# Pairing a minibinder with the edge of a BolA sheet

The exposed edge of a β-sheet poses a double problem. Its backbone offers hydrogen bonds to any well-aligned strand, while the side chains around it mix charged, polar and greasy groups that a partner must also accommodate. Here the edge lies beside a helix in a BolA family transcriptional regulator from a Pelagibacteraceae bacterium, and the partner is a 71-residue minibinder. Every structure and binding effect below is a computed prediction, not a measurement.

Target sequence: MNLDNIKILLQDISQFEILEIIDNSAKHKGHTGVENSSTMLTHVELRILNKNNLNKIDIHRTIHKKLDSVFKFGLHSLEIKISNR

Starting binder: NNEEEEEEYISTFFMEHKGKNYYVVYEIDEDDPDIVTLYVWINGELKELATVPATTDEEVRERAAELLDQL

A model of the two together, with the target as the first chain:
Amino acid sequence: MNLDNIKILLQDISQFEILEIIDNSAKHKGHTGVENSSTMLTHVELRILNKNNLNKIDIHRTIHKKLDSVFKFGLHSLEIKISNR
Amino acid sequence: NNEEEEEEYISTFFMEHKGKNYYVVYEIDEDDPDIVTLYVWINGELKELATVPATTDEEVRERAAELLDQL
């Protein structure tokens, strides 16, 4: 599981734009109790543009549903930073 | 004041509590950055738990554990 997989899973979203996908797994190694993090994607940060003024909870629901398989592969944290303009 | 340019923040994290696995969600309050609103994914739905003071990941996890006990 890598960042390209996340991009593919999110590519059909039209309600908002994905600006950046960041792998923060190395920065949180050992902090979150991840047992073997040398090759695992455990912490992801997304930066998005909310061009349609959607509610942030609805944005989160959309993303979380698309990334269900990533959580199953060991994702422990997903941070979403939302720019509204 | 530059409030019009702020980014909004929402985060999901995994936690195990008393033998059950949860995806807990929190968002930082628009008016007070020391206040978060906590949610949990239950049966494919996002359930709001409470709005509470928390400023660190440890505090958020502690508040989440307390609220999960009330379910």

Each step makes one or more swaps in the reference, the best design so far. Residues mentioned with numbers up to 46 are the binder's; those from 47 onward are the target's.

## The pairing strand and its leading loop

Q: F13, in the binder's first strand, only grazes target H76 and S77. What does F13I do?

A: It is predicted to bind worse, so the starting design remains the reference. Isoleucine grazes the same residues, and the contacts offer no clear explanation.

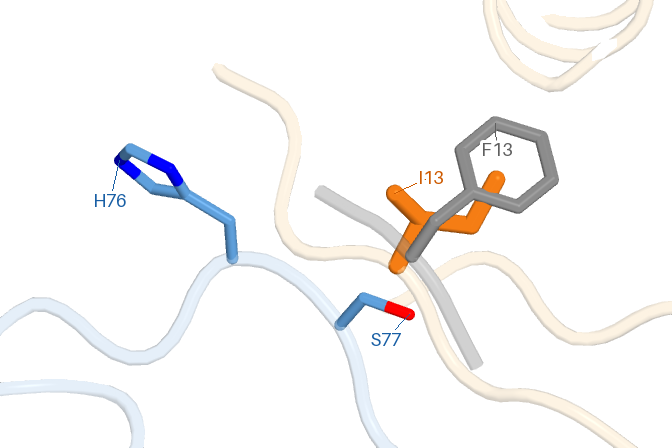
F13I near target H76 and S77, with the old side chain gray, the new one orange and target residues blue. Only one of the repeated predictions is pictured each time, with dashes for its possible hydrogen bonds; only those that persist from model to model count as bonds in the text.

Q: I10 packs against target I57, H60 and I80 and pairs with I80's backbone. Y39 rests on I57, and L46 skims the helix. How do I10E, Y39F and L46A fare together?

A: The design ranks far lower and is dropped. No reliable bound arrangement emerges. Burying a carboxylate between isoleucines is a plausible cause, though the swaps cannot be separated.

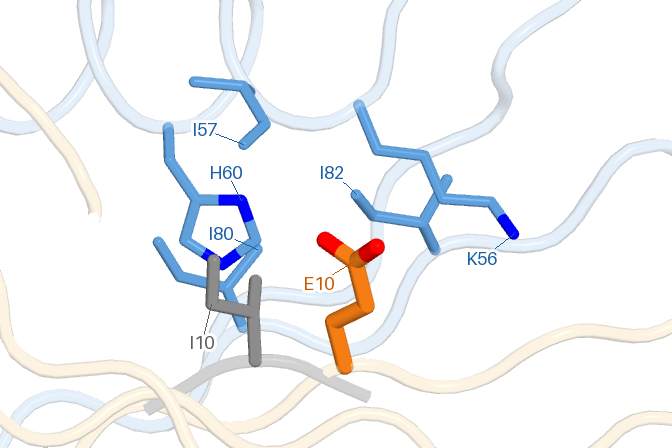
I10E with target K56, I57, H60, I80 and I82.

Q: Binder E3 has no lasting contact, S11 hydrogen-bonds to target L78's backbone and touches E79, and F14 pairs with and packs against H76. What follows from E3L, S11A and F14I?

A: Computed binding goes up, making this the reference. A11 still touches E79, I14 keeps the H76 contacts, and L3 stays unengaged. The serine's hydrogen bond disappears, as does one from binder T12 to H60, so the contacts leave the gain unexplained.

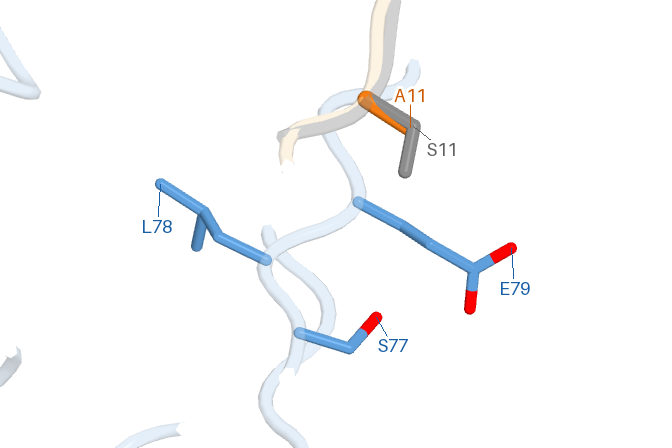
S11A beside target S77, L78 and E79.

Q: E6 brushes the target's tail, Y9 lies over E79 and K81 and hydrogen-bonds to E79, and I14 meets H76. What about E6A, Y9F and I14M?

A: The set is predicted to be neutral, and the reference stands. A6 grazes N84, M14 holds H76, and F9 keeps the packing without the hydrogen bond. The tyrosine hydroxyl may be dispensable, unless the swaps offset one another.

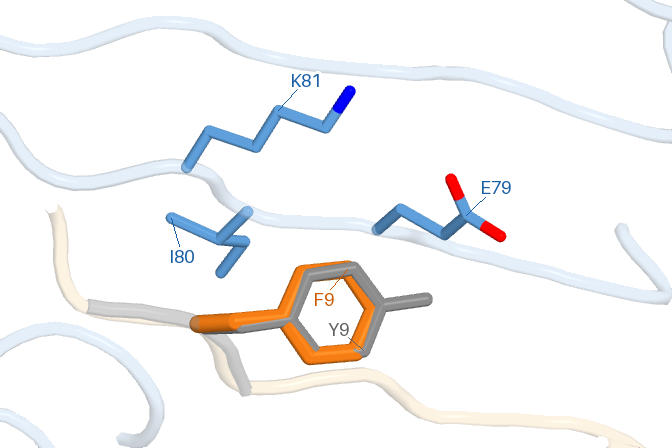
Y9F with target E79, I80 and K81.

Q: Binder E6 sits in a loop, lightly touching target I82, S83 and N84. What does E6G alone do?

A: This swap is predicted to be beneficial and is carried forward. Glycine itself hardly touches the target, but binder L3 now packs on K81. A more flexible loop may settle more easily against the target.

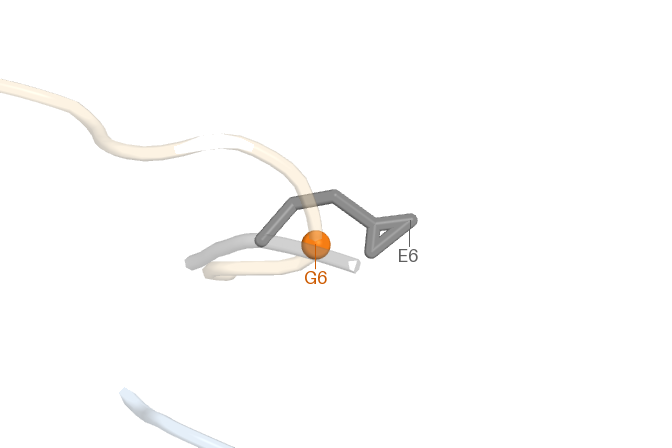
E6G, with no target residue close enough to be drawn.

Q: In this reference, T12 hydrogen-bonds to target H60, touches F71 and pairs with L78's backbone. What happens with T12V?

A: The design is predicted to bind more tightly and becomes the reference. Valine keeps the backbone pairing and packs against H60, F71 and L78. It has threonine's shape with a methyl replacing the hydroxyl, which probably suits this largely nonpolar pocket.

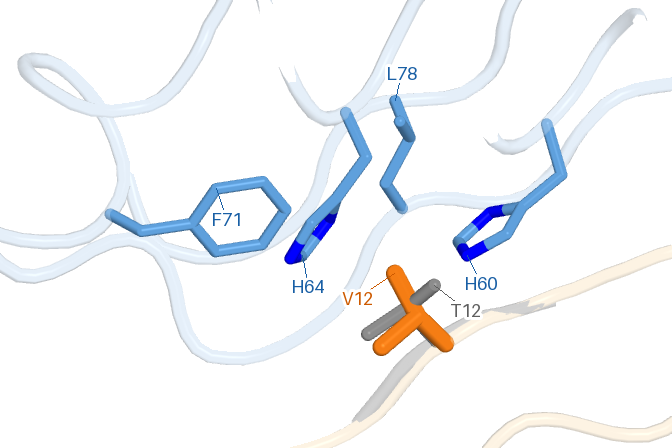
T12V among target H60, H64, F71 and L78.

Q: Binder E8 packs on target K56, pairs with I82's backbone and hydrogen-bonds to N84. How does E8N compare?

A: It ranks lower and is set aside. Asparagine keeps those contacts and adds packing on I82, while binder I10 loses touch with K56. The shorter reach or missing charge could be responsible.

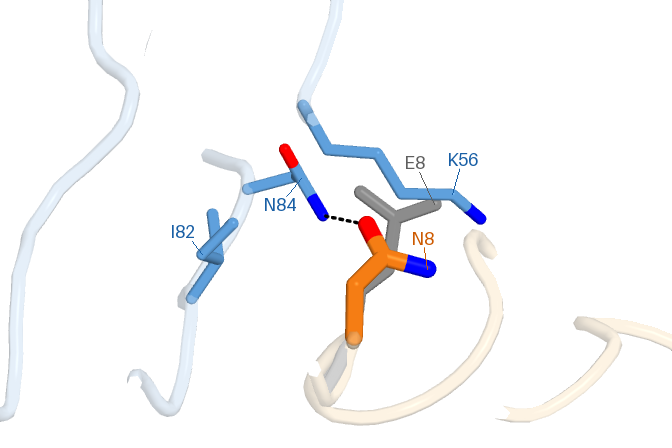
E8N near target K56, I82 and N84.

Q: With the same glutamate contacting K56, I82 and N84, what does E8Q do?

A: Computed binding is about level, so E8 stays. Glutamine makes the same contacts as asparagine but has glutamate's length, suggesting that reach matters more than charge here.

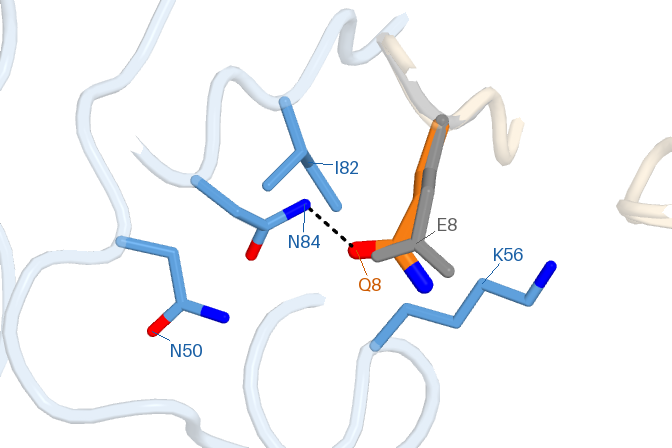
E8Q with target N50, K56, I82 and N84.

## The face against the helix

Q: Binder E7 forms a salt bridge with target R47 and contacts I82 and S83. V12 sits among H60, F71 and L78, and L46 rests on I57 and R61. What comes of E7H, V12I and L46H?

A: The combination is predicted to bind much worse and is discarded. H7 contacts only S83, I12 retains valine's packing, and H46 adds a hydrogen bond to H60. The lost salt bridge or crowding near H60 could be to blame.

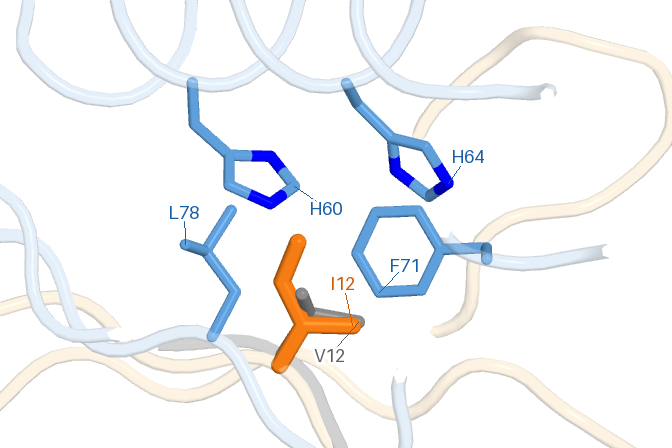
V12I among target H60, H64, F71 and L78.

Q: L3 touches target K81 and I14 pairs with H76. W41 covers H60, R61 and H64, hydrogen-bonding to H60. How do L3E, I14Y and W41N fare?

A: Computed binding falls sharply, leaving the reference unchanged. All three new residues merely graze the target, and the backbone pairing with H76 is gone. Losing both that pairing and tryptophan's broad ring probably loosens the interface.

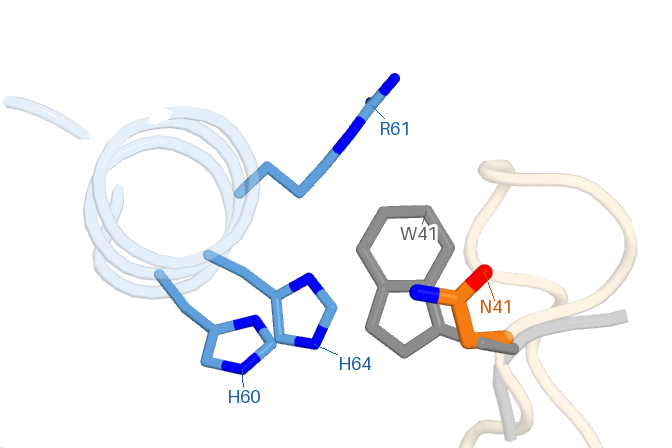
W41N facing target H60, R61 and H64.

Q: V25, in the binder's second strand, packs on target H60. What does V25I, one carbon larger, do?

A: It is predicted to be strongly deleterious and is not kept. Isoleucine still touches H60, but binder W41 loses both its packing and its hydrogen bond there. The extra carbon seems to disturb a snug cluster.

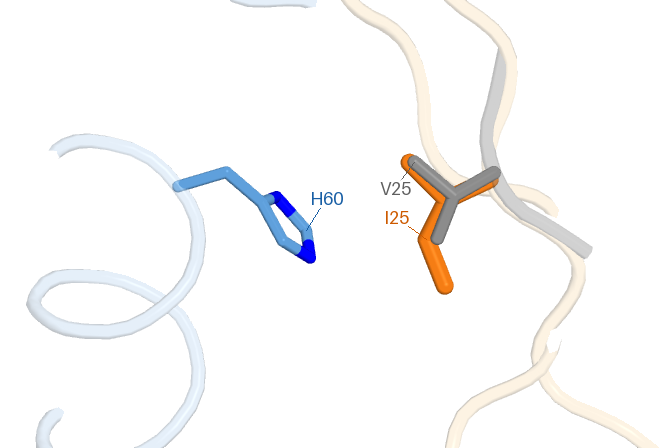
V25I beside target H60.

Q: Binder I10 now packs against target K56, I57, H60 and I80. What about its isomer, through I10L?

A: The design ranks far lower, so I10 stays. Leucine keeps the backbone pairing but no longer packs on I80, and binder L46 loses I57 and R61. Being greasy is apparently not enough; isoleucine's branching near the backbone likely fits both strand and groove better.

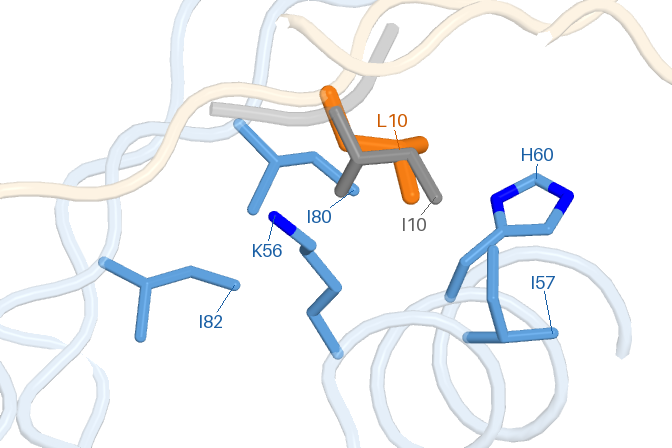
I10L with target K56, I57, H60, I80 and I82.

Q: V12 packs on target H60, F71 and L78. How does V12A compare?

A: It is predicted to bind far more weakly, and valine is retained. Alanine preserves only the backbone pairing. Binder Y23 takes up contact with H60 while W41 loses it, suggesting that neighbours rearrange around an underfilled pocket.

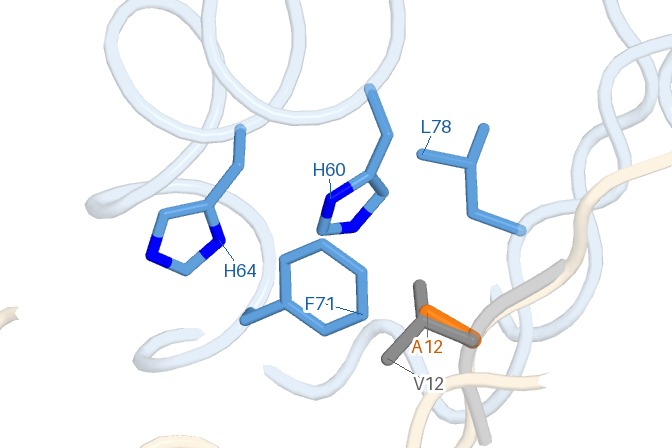
A close-up of V12A with target H60, H64, F71 and L78.

Q: Y39, in the binder's third strand, leans on target I57. What does Y39V do?

A: Computed binding drops steeply, and the swap is rejected. Valine makes no lasting target contact, and W41's hydrogen bond to H60 disappears. The ring probably both reaches I57 and braces its neighbours.

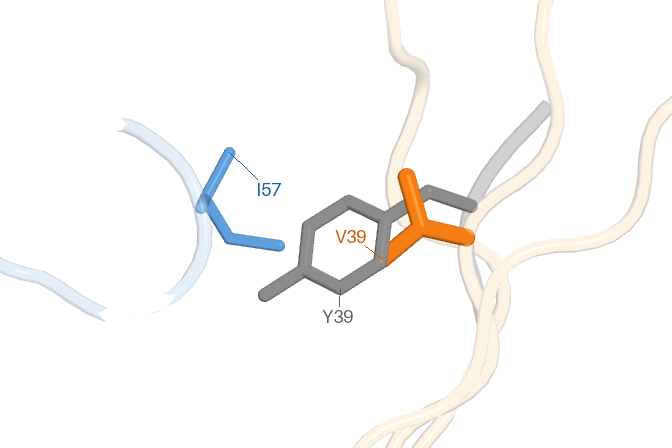
Y39V opposite target I57.

## The rim of the interface

Q: Binder I14 pairs with and packs on target H76, I28's backbone hydrogen-bonds to K56, and W41 spans H60, R61 and H64. What results from I14T, I28E and W41T?

A: This design is predicted to bind worse, so the reference holds. T14 keeps the pairing and trades packing for a hydrogen bond to H76. E28 keeps the backbone bond, but T41 has no stable target contact. The uncovered helix is a likely cost, though this step does not isolate it.

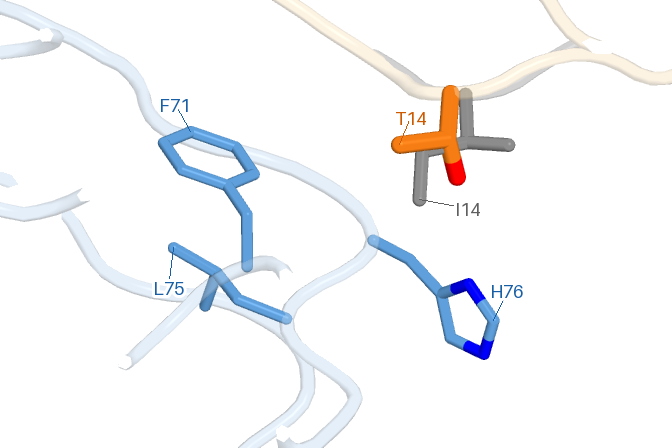
I14T near target F71, L75 and H76.

Q: L3 touches target K81, E27 packs and forms a salt bridge with K56, and Y39 meets I57. How do L3I, E27I and Y39D fare?

A: Together they rank much lower and are not adopted. I3 and D39 make no lasting contact, and I27 touches K56 without a salt bridge. Binder I10 also loses I57, and V12 loses H60. Removing the tyrosine ring may contribute, as with Y39V.

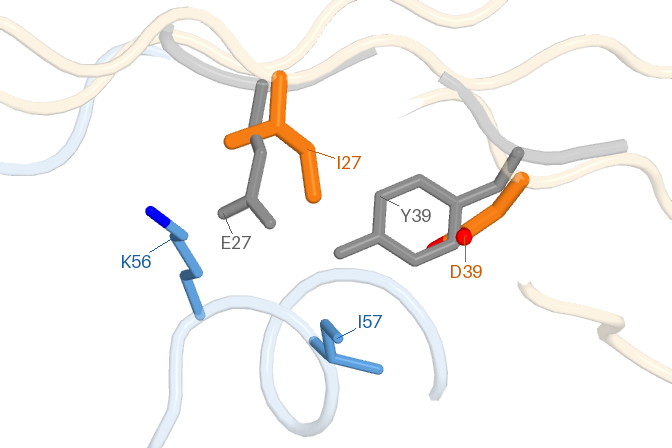
E27I and Y39D with target K56 and I57.

## What this target wants

The best design is the reference established by T12V, which also carries E3L, E6G, S11A and F14I. It ranks far higher than the start, and its modelled interface is confident.

Final binder: NNLEEGEEYIAVFIMEHKGKNYYVVYEIDEDDPDIVTLYVWINGELKELATVPATTDEEVRERAAELLDQL

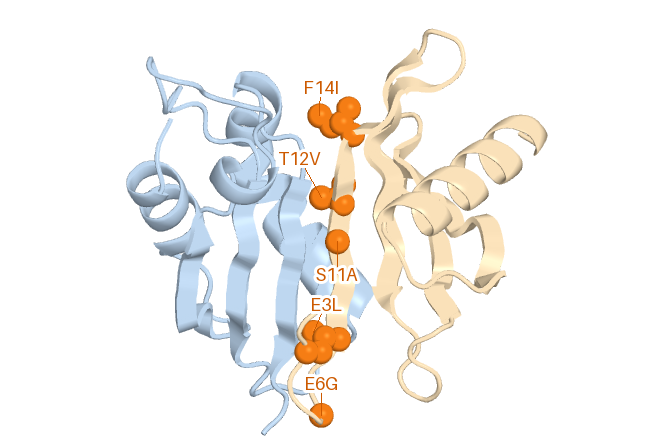
The final complex, with the target pale blue, the binder pale orange and side chains that differ from the start as orange spheres.

The predictions favor a strand whose positions 8, 10, 12 and 14 pair with the backbones of target I82, I80, L78 and H76. At its centre they favor closely fitted, nonpolar β-branched side chains: isoleucine at 10, and valine at 12 over threonine or alanine. Against the helix, they favor a compact valine at 25 and a tyrosine at 39 reaching I57. Tryptophan at 41 also looks valuable, although it was only replaced alongside other swaps.

At the margins, the predictions favor glycine at 6, glutamate or glutamine at 8, and phenylalanine over isoleucine at 13. The salt bridges from binder E7 to R47 and E27 to K56 seem worth keeping, though neither was tested alone.

The things to avoid are leucine and probably charge at 10, a cavity at 12, extra bulk at 25, asparagine at 8, and small replacements for the aromatic rings over the helix.